# Side-chain replacements in a minibinder against sarcosine oxidase subunit gamma

The target was the gamma subunit of sarcosine oxidase from a Rhodospirillaceae bacterium, possibly a single domain of it. The site consisted of several strands and their neighbouring loops, where hydrophobic side chains lay among charged and polar ones.

Target sequence: MPETPSRRSALDQFSRGMEPNDLIRERTGLWIQRLYAPNGVPGLALPEQPNTASSKDGLHAFWVAPGEWLLVADQAKDIASAAQNKLSDLSHARTVFRLEAATARDILAKSCPLDLRLEKFPPGHCAQSGLGSLSPVSILVHHLEDGSHMDLYVPRSYGQHVYAWLVDGTH

Starting binder, 67 residues: MTPEELLEELREKMEQMKKMGIPDEQISSVANFAFFEEVERDLPDLSEEEKEELQKELDEMKKEILG

Computed backbone of the complex, before any changes:
């Protein structure tokens, strides 16, 4: 058991294991890259349908805009050299929250303009959205393929503010 | 990159997403996110006043494209 790294994030989940809020869990240590490749990348399979996600060999790819993807993995991946100059490292620029899907849907429905009903936002989908009263904050929402959870990718500078907003929404 | 080139890039992105049938509120969110990231990355020397003026131009562009 790690003692007190007491280091950073208001969400330091290593200080307690079960963490300050059981409904909202922070994912840390992720390798996150923004890929801008309007002509694709040889040897890299990317979701072509808008607002869909895919994964292969532990590398997740989220369609976020035409020619742009967010790539996420639990550790750095050896991406083909053809992608090398098309990546921007966001591993330290995002705070990521994981919530059970029903909880996330209930909280986000209060301010998020996305239609998060299952028929409009089924498992395996992702979309960028604002958070209404937290303008200009923009987040990426991912509905996990098994339907169990949603992950929220939030700009690091807004991590504490969004966390507080999420906590308020669980009440 | 110039401020004008940034705005034109965002216009093209928004127009393309509109043609793809992406909901307007999502297009607006994508444009906002791209604007803040690209201003910090490609136009770091803009003053706060210049950033506000550029944001206003983006907002006008959104009204033209999204309604």
């Amino acid at each position: 058991m790690p003692e007190t790294p007491s280091r950073r994030s208001a969400l330091d989940q290593f200080s307690r294991g079960m963490e300050p809020n059981d409904l909202i869990r922070e994912r840390t240590g992720l390798w996150i890259q923004r890929l801008y490749a309007p002509n694709g990348v040889p040897g890299l399979a990317l979701p072509e349908q808008p607002n869909t996600a895919s994964s292969k060999d532990g590398l997740h790819a989220f369609w976020v805009a035409p020619g742009e993807w967010l790539l996420v993995a639990d550790q750095a991946k050896d991406i083909a050299s053809a992608a090398q100059n098309k990546l921007s490292d966001l591993s330290h620029a995002r705070t990521v929250f994981r919530l059970e899907a029903a909880t996330a849907r209930d909280i986000l429905a209060k301010s998020c303009p996305l239609d998060l009903r299952l028929e409009k936002f089924p498992p395996g989908h992702c979309a960028q959205s604002g958070l209404g009263s937290l303008s200009p904050v923009s987040i990426l929402v991912h509905h996990l393929e098994d339907g169990s959870h949603m992950d929220l990718y939030v700009p690091r500078s807004y991590g504490q503010h969004v966390y507080a907003w999420l906590v308020d929404g669980t009440h | 990159m110039t401020p004008e080139e940034l705005l034109e890039e965002l216009r093209e992105k928004m127009e393309q997403m509109k043609k793809m049938g992406i909901p307007d509120e999502q297009i607006s969110s994508v444009a906002n996110f791209a604007f803040f990231e690209e201003v910090e990355r490609d136009l770091p020397d803009l003053s706060e006043e210049e950033k506000e003026e550029l944001q206003k131009e983006l907002d006008e562009m959104k009204k033209e494209i999204l309604g």

All structures and effects on binding were computed, not measured.

Helix 1 of the starting binder lay against the target's Pro66 and Glu68, and the following loop against Pro50 and Trp63. Helix 2 ran past the target's Gln128 and Ser138 toward Arg34 and Arg94. Each variant was made from the reference, meaning the best design so far, and compared with it. Only replacements that produced a new reference were carried forward.

## Helix 2 from the arginines to the Gly130 region

Where Glu37Asp was made, the binder's predicted affinity climbed. Glu37 in helix 2 had formed a salt bridge with the target's Arg34, whereas the shorter aspartate paired with Arg94. The binder's Glu25 also gained a hydrogen bond to the target's Gly130 backbone, and its Ser29 settled against Gln128. The new seating may have outweighed an unfavourable approach of the binder's Lys13 to Arg34. This variant became the reference.

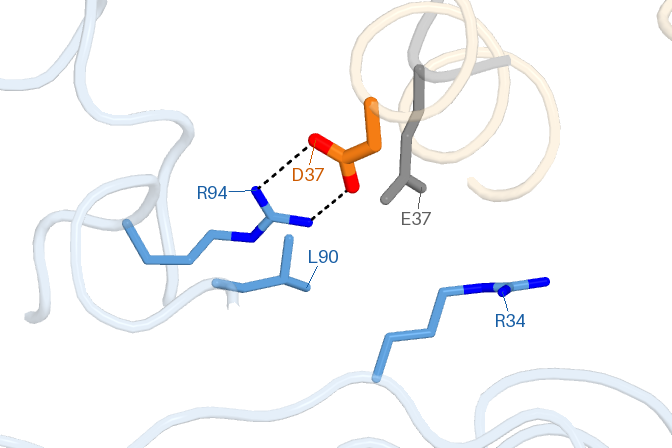
Glu37Asp near the target's Arg34, Leu90 and Arg94, with the old side chain in gray, the new one in orange and target residues in blue. Each close-up shows one of several predicted models, with close polar atoms joined by dashes; the discussion ignores those that don't recur across predictions.

Introduced into the binder, Phe33Tyr gave a lower predicted affinity. Phe33 in helix 2 had rested on the target's Arg94, Gln128, Ser138, Ile139 and Pro155. Tyrosine exchanged Pro155 for Leu140 and hydrogen-bonded to Arg94, while the binder's Glu25 and Ser29 lost their bonds to Gly130 and Ser138, respectively. A hydroxyl is costly to strip of water, and its new bond may not have repaid that cost.

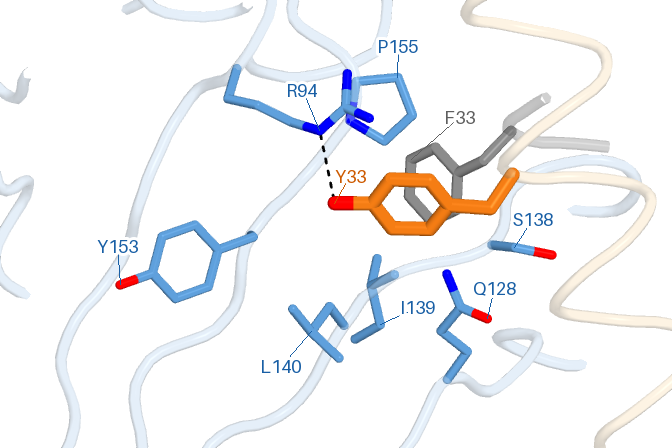
Phe33Tyr among the target's Arg94, Gln128, Ser138, Ile139 and Leu140.

In the next variant, Ser29Asn rendered the binder far less sticky toward the target in the prediction. Ser29 in helix 2 had hydrogen-bonded to the target's Ser138 and Gly130 backbone. Asparagine still touched Gln128 and Ser129 but made neither bond, and other contacts went too, including that of the binder's Met20 with Trp63. In this pose, the larger amide probably could not fit where the small hydroxyl had.

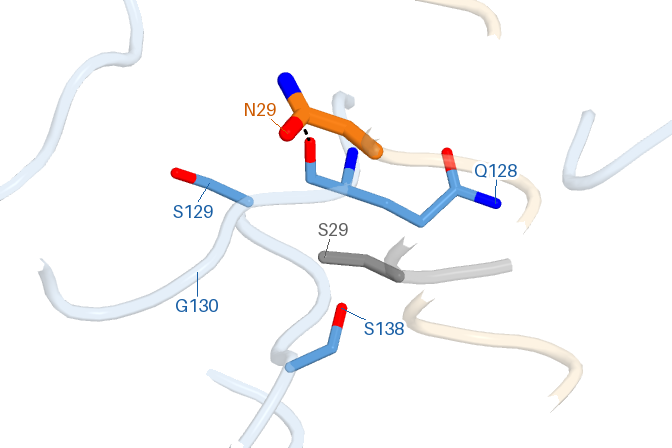
Ser29Asn beside the target's Gln128, Ser129, Gly130 and Ser138.

For Glu25Thr, predicted affinity was essentially unaltered. Glu25, early in helix 2, had lain against the target's Pro113 and bonded to the Gly130 backbone; threonine only grazed Pro113. The binder's Ser29 lost its bond to Ser138, while its Phe33 reached Leu140. The same hydrogen bonds had disappeared with Phe33Tyr, so their loss alone was unlikely to explain that earlier decline. Glu25 stayed.

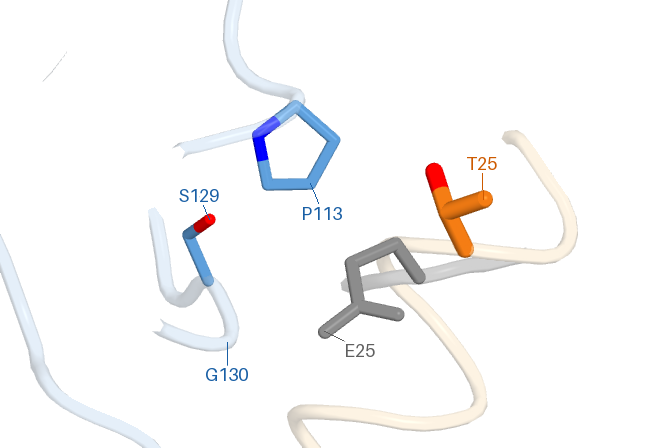
Glu25Thr near the target's Pro113, Ser129 and Gly130.

## Helix 2 across the strands

In comparison to the reference, the binder carrying Ala34Leu, Asp37Leu and Glu38Asp showed a gain in predicted affinity. The binder's Ala34 had lacked a steady partner, but leucine reached the target's Ala65. Leu37 gave up the Arg94 salt bridge to lie on the target's Arg34 and Leu90, and Asp38 kept the glutamate's bridge to Arg34.

The pose also shifted. The binder's Lys13 left the vicinity of Arg34 and bonded to the target's Pro66 backbone, and its Val30 met Ala65. Added hydrophobic contact and relief of charge repulsion may both have helped, but no single replacement could be credited. All three entered the new reference.

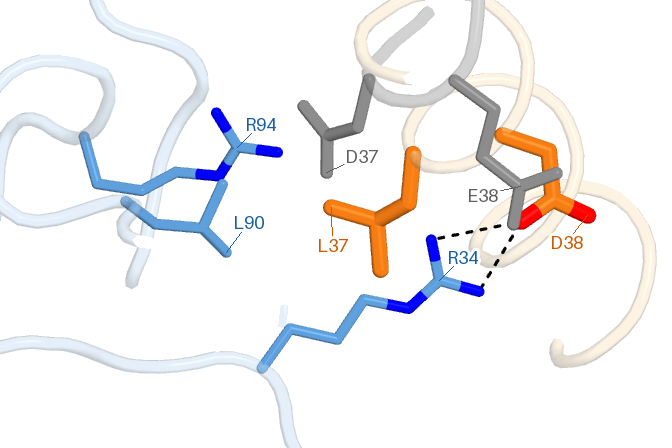
Asp37Leu and Glu38Asp near the target's Arg34, Leu90 and Arg94.

Where Asp38Ser was made, predicted affinity slipped. The aspartate had formed a salt bridge with the target's Arg34, which the short, neutral serine hardly reached. No other contact changed, which suggested that a negative charge here was valuable.

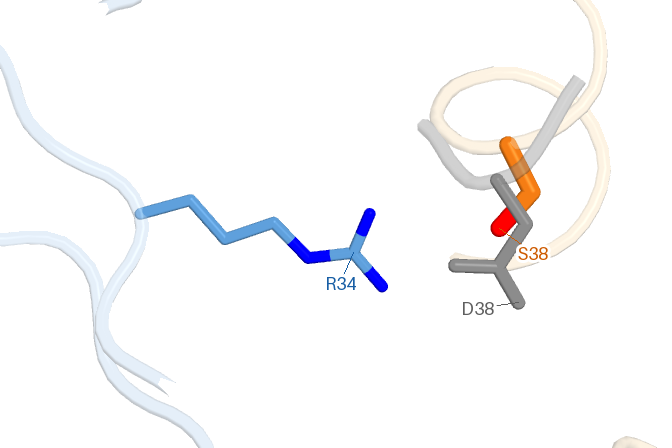
Asp38Ser opposite the target's Arg34.

Introduced into the binder, Leu37Asp left predicted affinity about the same. Aspartate kept the leucine's contact with the target's Leu90 and formed salt bridges with Arg34 and Arg94, while the binder's Val30 and Leu34 came away from Ala65. Arginine offers both a charged tip and a nonpolar stem, which may explain why either residue served. Leu37 was retained, although this reversal suggested it had not been essential to the earlier gain.

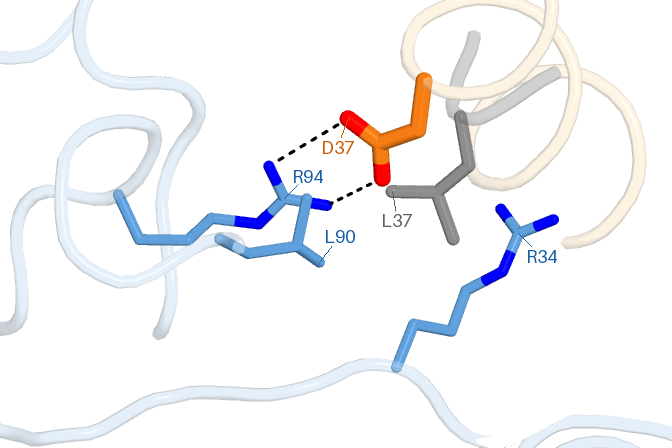
Leu37Asp among the target's Arg34, Leu90 and Arg94.

Phe33Trp made the binder no more or less sticky in the prediction. Like phenylalanine, tryptophan covered the target's Gln128, Ser138, Ile139 and Leu140, but it touched Tyr153 in place of Val64. The binder's Ser29 gained a backbone hydrogen bond to Ser138, while its Val30 and Leu34 left Ala65. This patch apparently accepted a larger, mostly nonpolar ring without rewarding it, and Phe33 stayed.

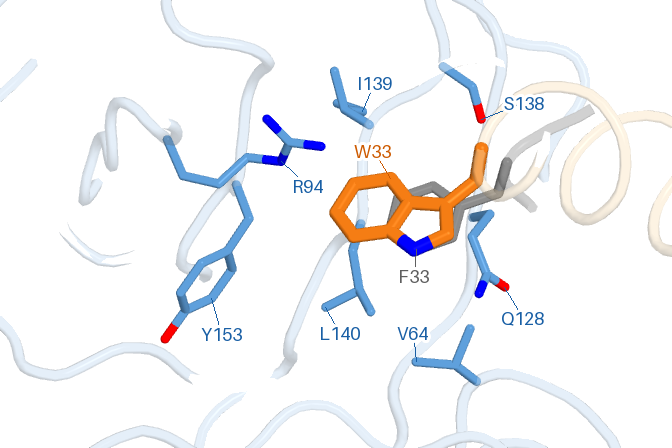
Phe33Trp against the target's Val64, Gln128, Ser138, Ile139, Leu140 and Tyr153.

## The binder's loop and flanking helices

For Ile22Val, Phe36Tyr and Glu40Asp together, predicted affinity was compromised. In the binder's loop, valine kept the target's Pro50 but no longer reached Trp63. In helix 2, Tyr36 held Pro136 but lost Ser138, and Asp40 lacked the glutamate's salt bridge to Arg94. Shortening two side chains may have put useful partners out of reach, though the individual effects could not be separated.

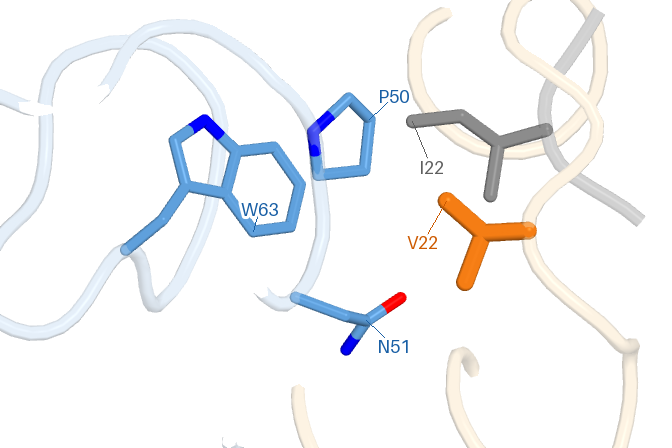
Ile22Val near the target's Pro50, Asn51 and Trp63.

Compared with the reference, the binder carrying Leu34Phe showed no appreciable change in predicted affinity. Leucine had touched only the target's Ala65, whereas the ring also reached Arg34, Val64 and Glu68. The binder's Met20 gained Pro50 and Trp63, but its Lys13 lost Pro66 and its Val30 lost Ala65. The extra bulk seemed to redistribute contact without improving the fit, and Leu34 remained.

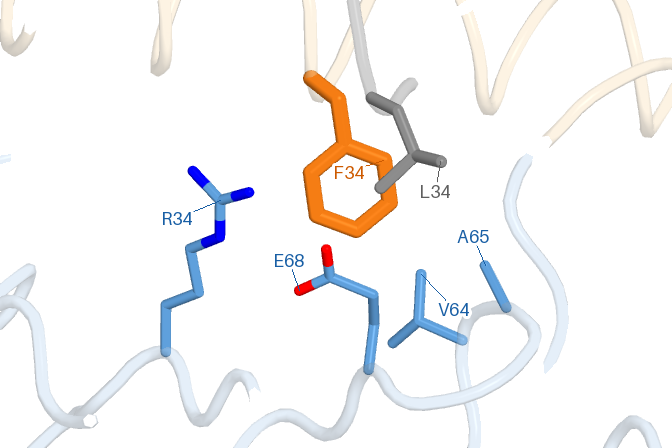
Leu34Phe beside the target's Arg34, Val64, Ala65 and Glu68.

Where Ile22Tyr, Ser29Gly and Asp38Glu were made together, predicted affinity fell steeply. Tyr22 kept the target's Trp63 but exchanged Pro50 for Pro66, on which the binder's Lys13 and Gln16 ceased to pack. Gly29 only brushed Gln128, where serine had rested, and Glu38 preserved the salt bridge to Arg34. The bulky tyrosine may have crowded helix 1, and glycine may have loosened helix 2, but neither was tested alone.

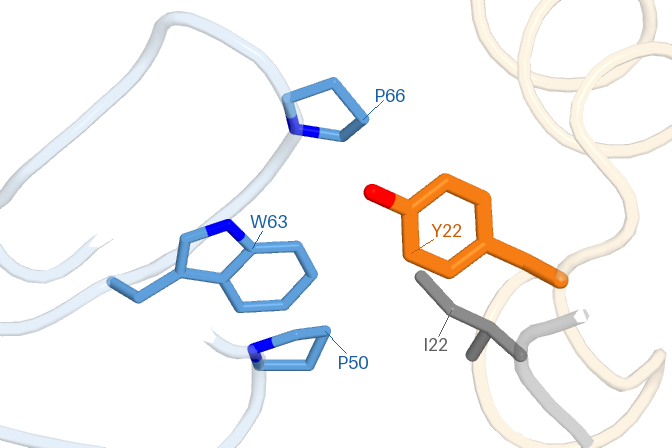
Ile22Tyr among the target's Pro50, Trp63 and Pro66.

Introduced into the binder, Lys13Leu gave a far lower predicted affinity. Lys13 in helix 1 had packed against the target's Pro66, hydrogen-bonded to its backbone and formed a salt bridge with Glu68. The variant could not be placed on the target with confidence, so its contacts were unknown. Leucine can make neither polar interaction, and the lysine had plausibly anchored this side of the interface.

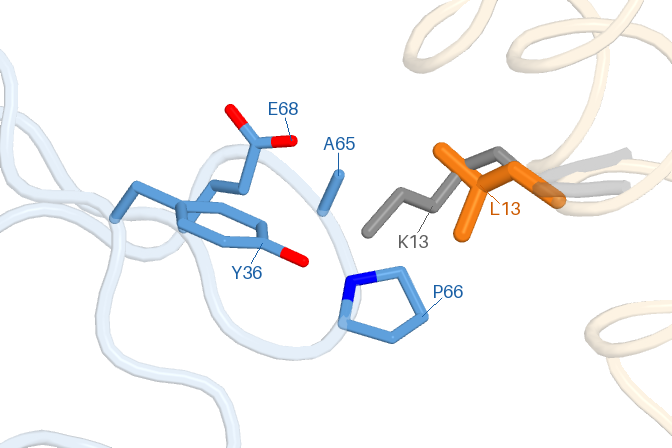
Lys13Leu, with the variant laid onto the earlier design's pose, near the target's Tyr36, Ala65, Pro66 and Glu68.

## The nonpolar face of helix 2

Leu37Met left the binder about as sticky as before in the prediction. The flexible methionine stayed against the target's Arg34 but lost the leucine's contact with Leu90. Together with the aspartate result, this suggested a permissive position. Leu37 was kept.

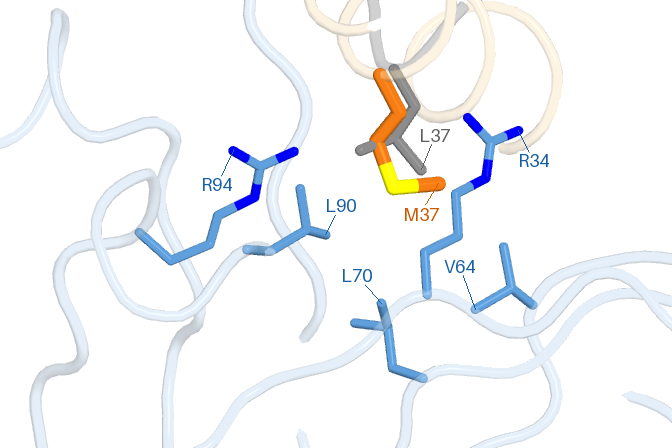
Leu37Met near the target's Arg34, Leu90 and Arg94.

For Phe36Leu, predicted affinity was unaltered. The binder's Phe36 had spanned the target's loop residues Pro136 and Ser138, and the smaller leucine touched only Ser138. Neither the aromatic ring nor the proline contact appeared necessary, but with no gain the replacement was not adopted.

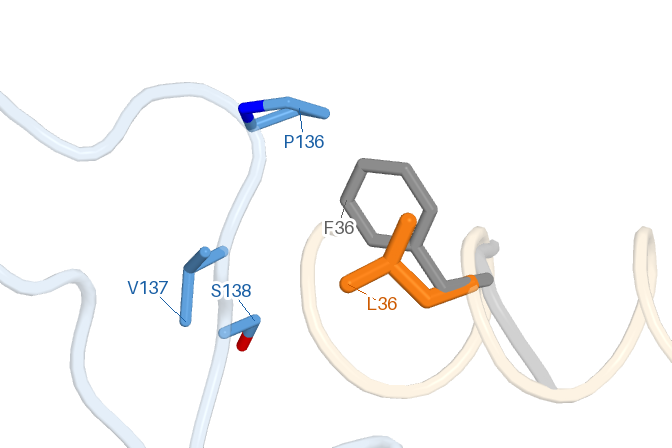
Phe36Leu beside the target's Pro136, Val137 and Ser138.

In comparison to the reference, the binder carrying Val30Ile showed a gain in predicted affinity. Valine had touched only the target's Ala65, while isoleucine also reached Trp63 and Gln128. The added carbon probably filled spare room between these residues, and it did so without costing contacts elsewhere. This variant became the reference.

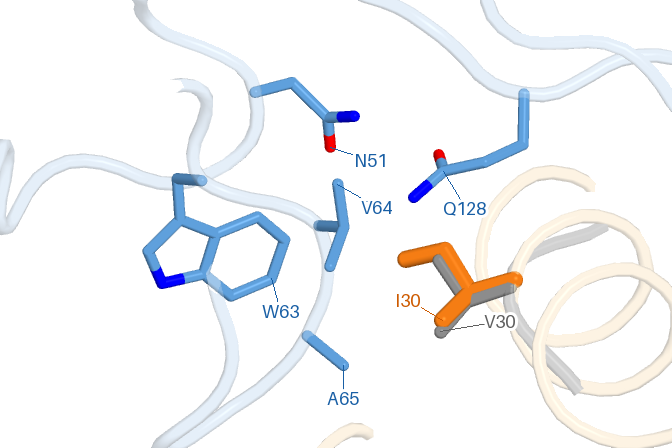
Val30Ile among the target's Trp63, Val64, Ala65 and Gln128.

Where Gln16Phe, Leu37Val and Asp38Leu were made together, predicted affinity dropped sharply. Phe16 in helix 1 still lay on the target's Pro66, and Val37 on Arg34 and Leu90, but Leu38 could not replace the salt bridge to Arg34. The binder's Ile22 and Ile30 both left Trp63, and its Lys13 stopped packing on Pro66. Losing the charge probably contributed, as with Asp38Ser, although the other replacements may have shared the blame.

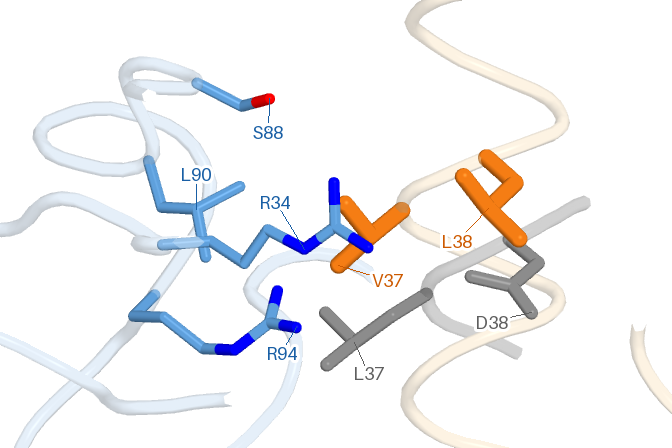
Leu37Val and Asp38Leu near the target's Arg34, Ser88, Leu90 and Arg94.

## Helix 1 and the polar positions of helix 2

Introduced into the binder, Leu10Ile conserved the predicted affinity. Neither side chain at this helix 1 position made steady contact with the target, so an exchange between similar hydrophobic residues had little to act on. Leu10 stayed.

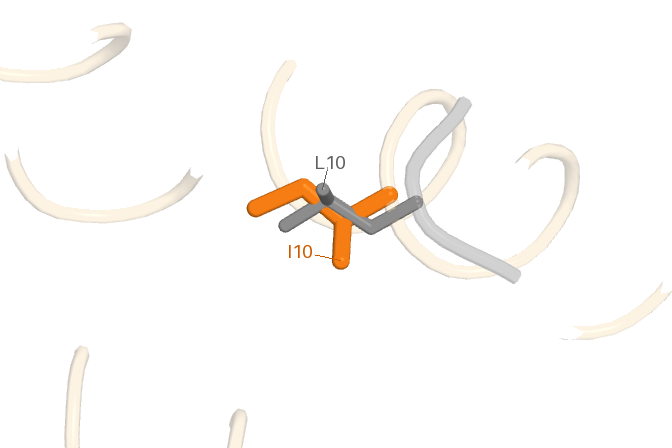
Leu10Ile, with no target residue close enough to be drawn.

Ser29Asn, tried again in the current reference, made the binder no more or less sticky in the prediction. Serine now merely rested on the target's Gln128; asparagine kept that contact and added a hydrogen bond to the Gln128 backbone. The earlier heavy penalty had arisen when serine was bonded to Gly130 and Ser138, so the cost of this replacement seemed to depend on the pose. Ser29 was retained.

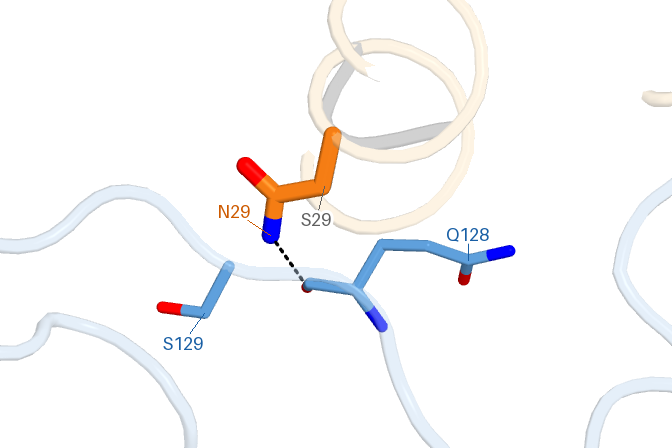
Ser29Asn beside the target's Gln128 and Ser129.

For Asn32Asp, predicted affinity was much the same. Both side chains at this helix 2 position only skimmed the target's Ser138, and the added charge found no partner. The reference was unchanged.

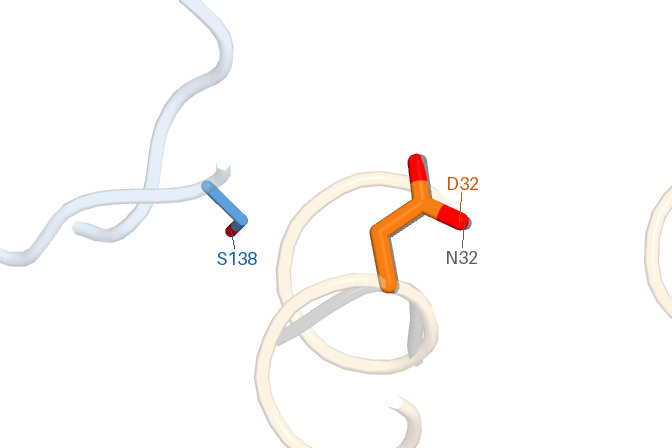
Asn32Asp near the target's Ser138.

## The assembled interface

The best design overall was the reference established by Val30Ile, which also differed from the start by Ala34Leu, Glu37Leu and Glu38Asp. Its predicted binding was far better than that of the starting binder, and its interface was modelled with confidence.

Final binder: MTPEELLEELREKMEQMKKMGIPDEQISSIANFLFFLDVERDLPDLSEEEKEELQKELDEMKKEILG

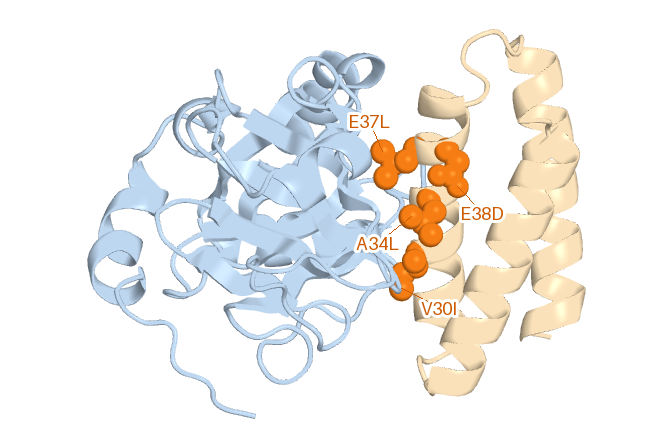
The final complex, with the target in pale blue, the binder in pale orange and side chains that differ from the start as orange spheres.

The predictions favoured a nonpolar centre flanked by complementary charges. At the centre, binder position 30 did better with isoleucine than valine against the target's Trp63, Ala65 and Gln128. Position 33 suited phenylalanine or tryptophan over Ile139 and Leu140, and position 34 took leucine or phenylalanine at Ala65. On the flanks, the clearest preferences were for lysine at binder position 13, facing Pro66 and Glu68, and an acidic residue at 38, facing Arg34.

The binder's Ile22 against Pro50 and Trp63, and its Glu40 paired with Arg94, also seemed worth keeping, although they were changed only in combinations. Binder positions 10, 25, 32, 36 and 37 tolerated the single replacements tried, with aspartate preferred to glutamate at 37 in the starting design.

The predictions argued against removing the charge at 13 or 38, placing tyrosine at 33, or enlarging Ser29 in a pose where it bonded to the target's Gly130 and Ser138. Added bulk was rewarded most clearly at position 30, where it gained contacts and left the rest of the interface in place.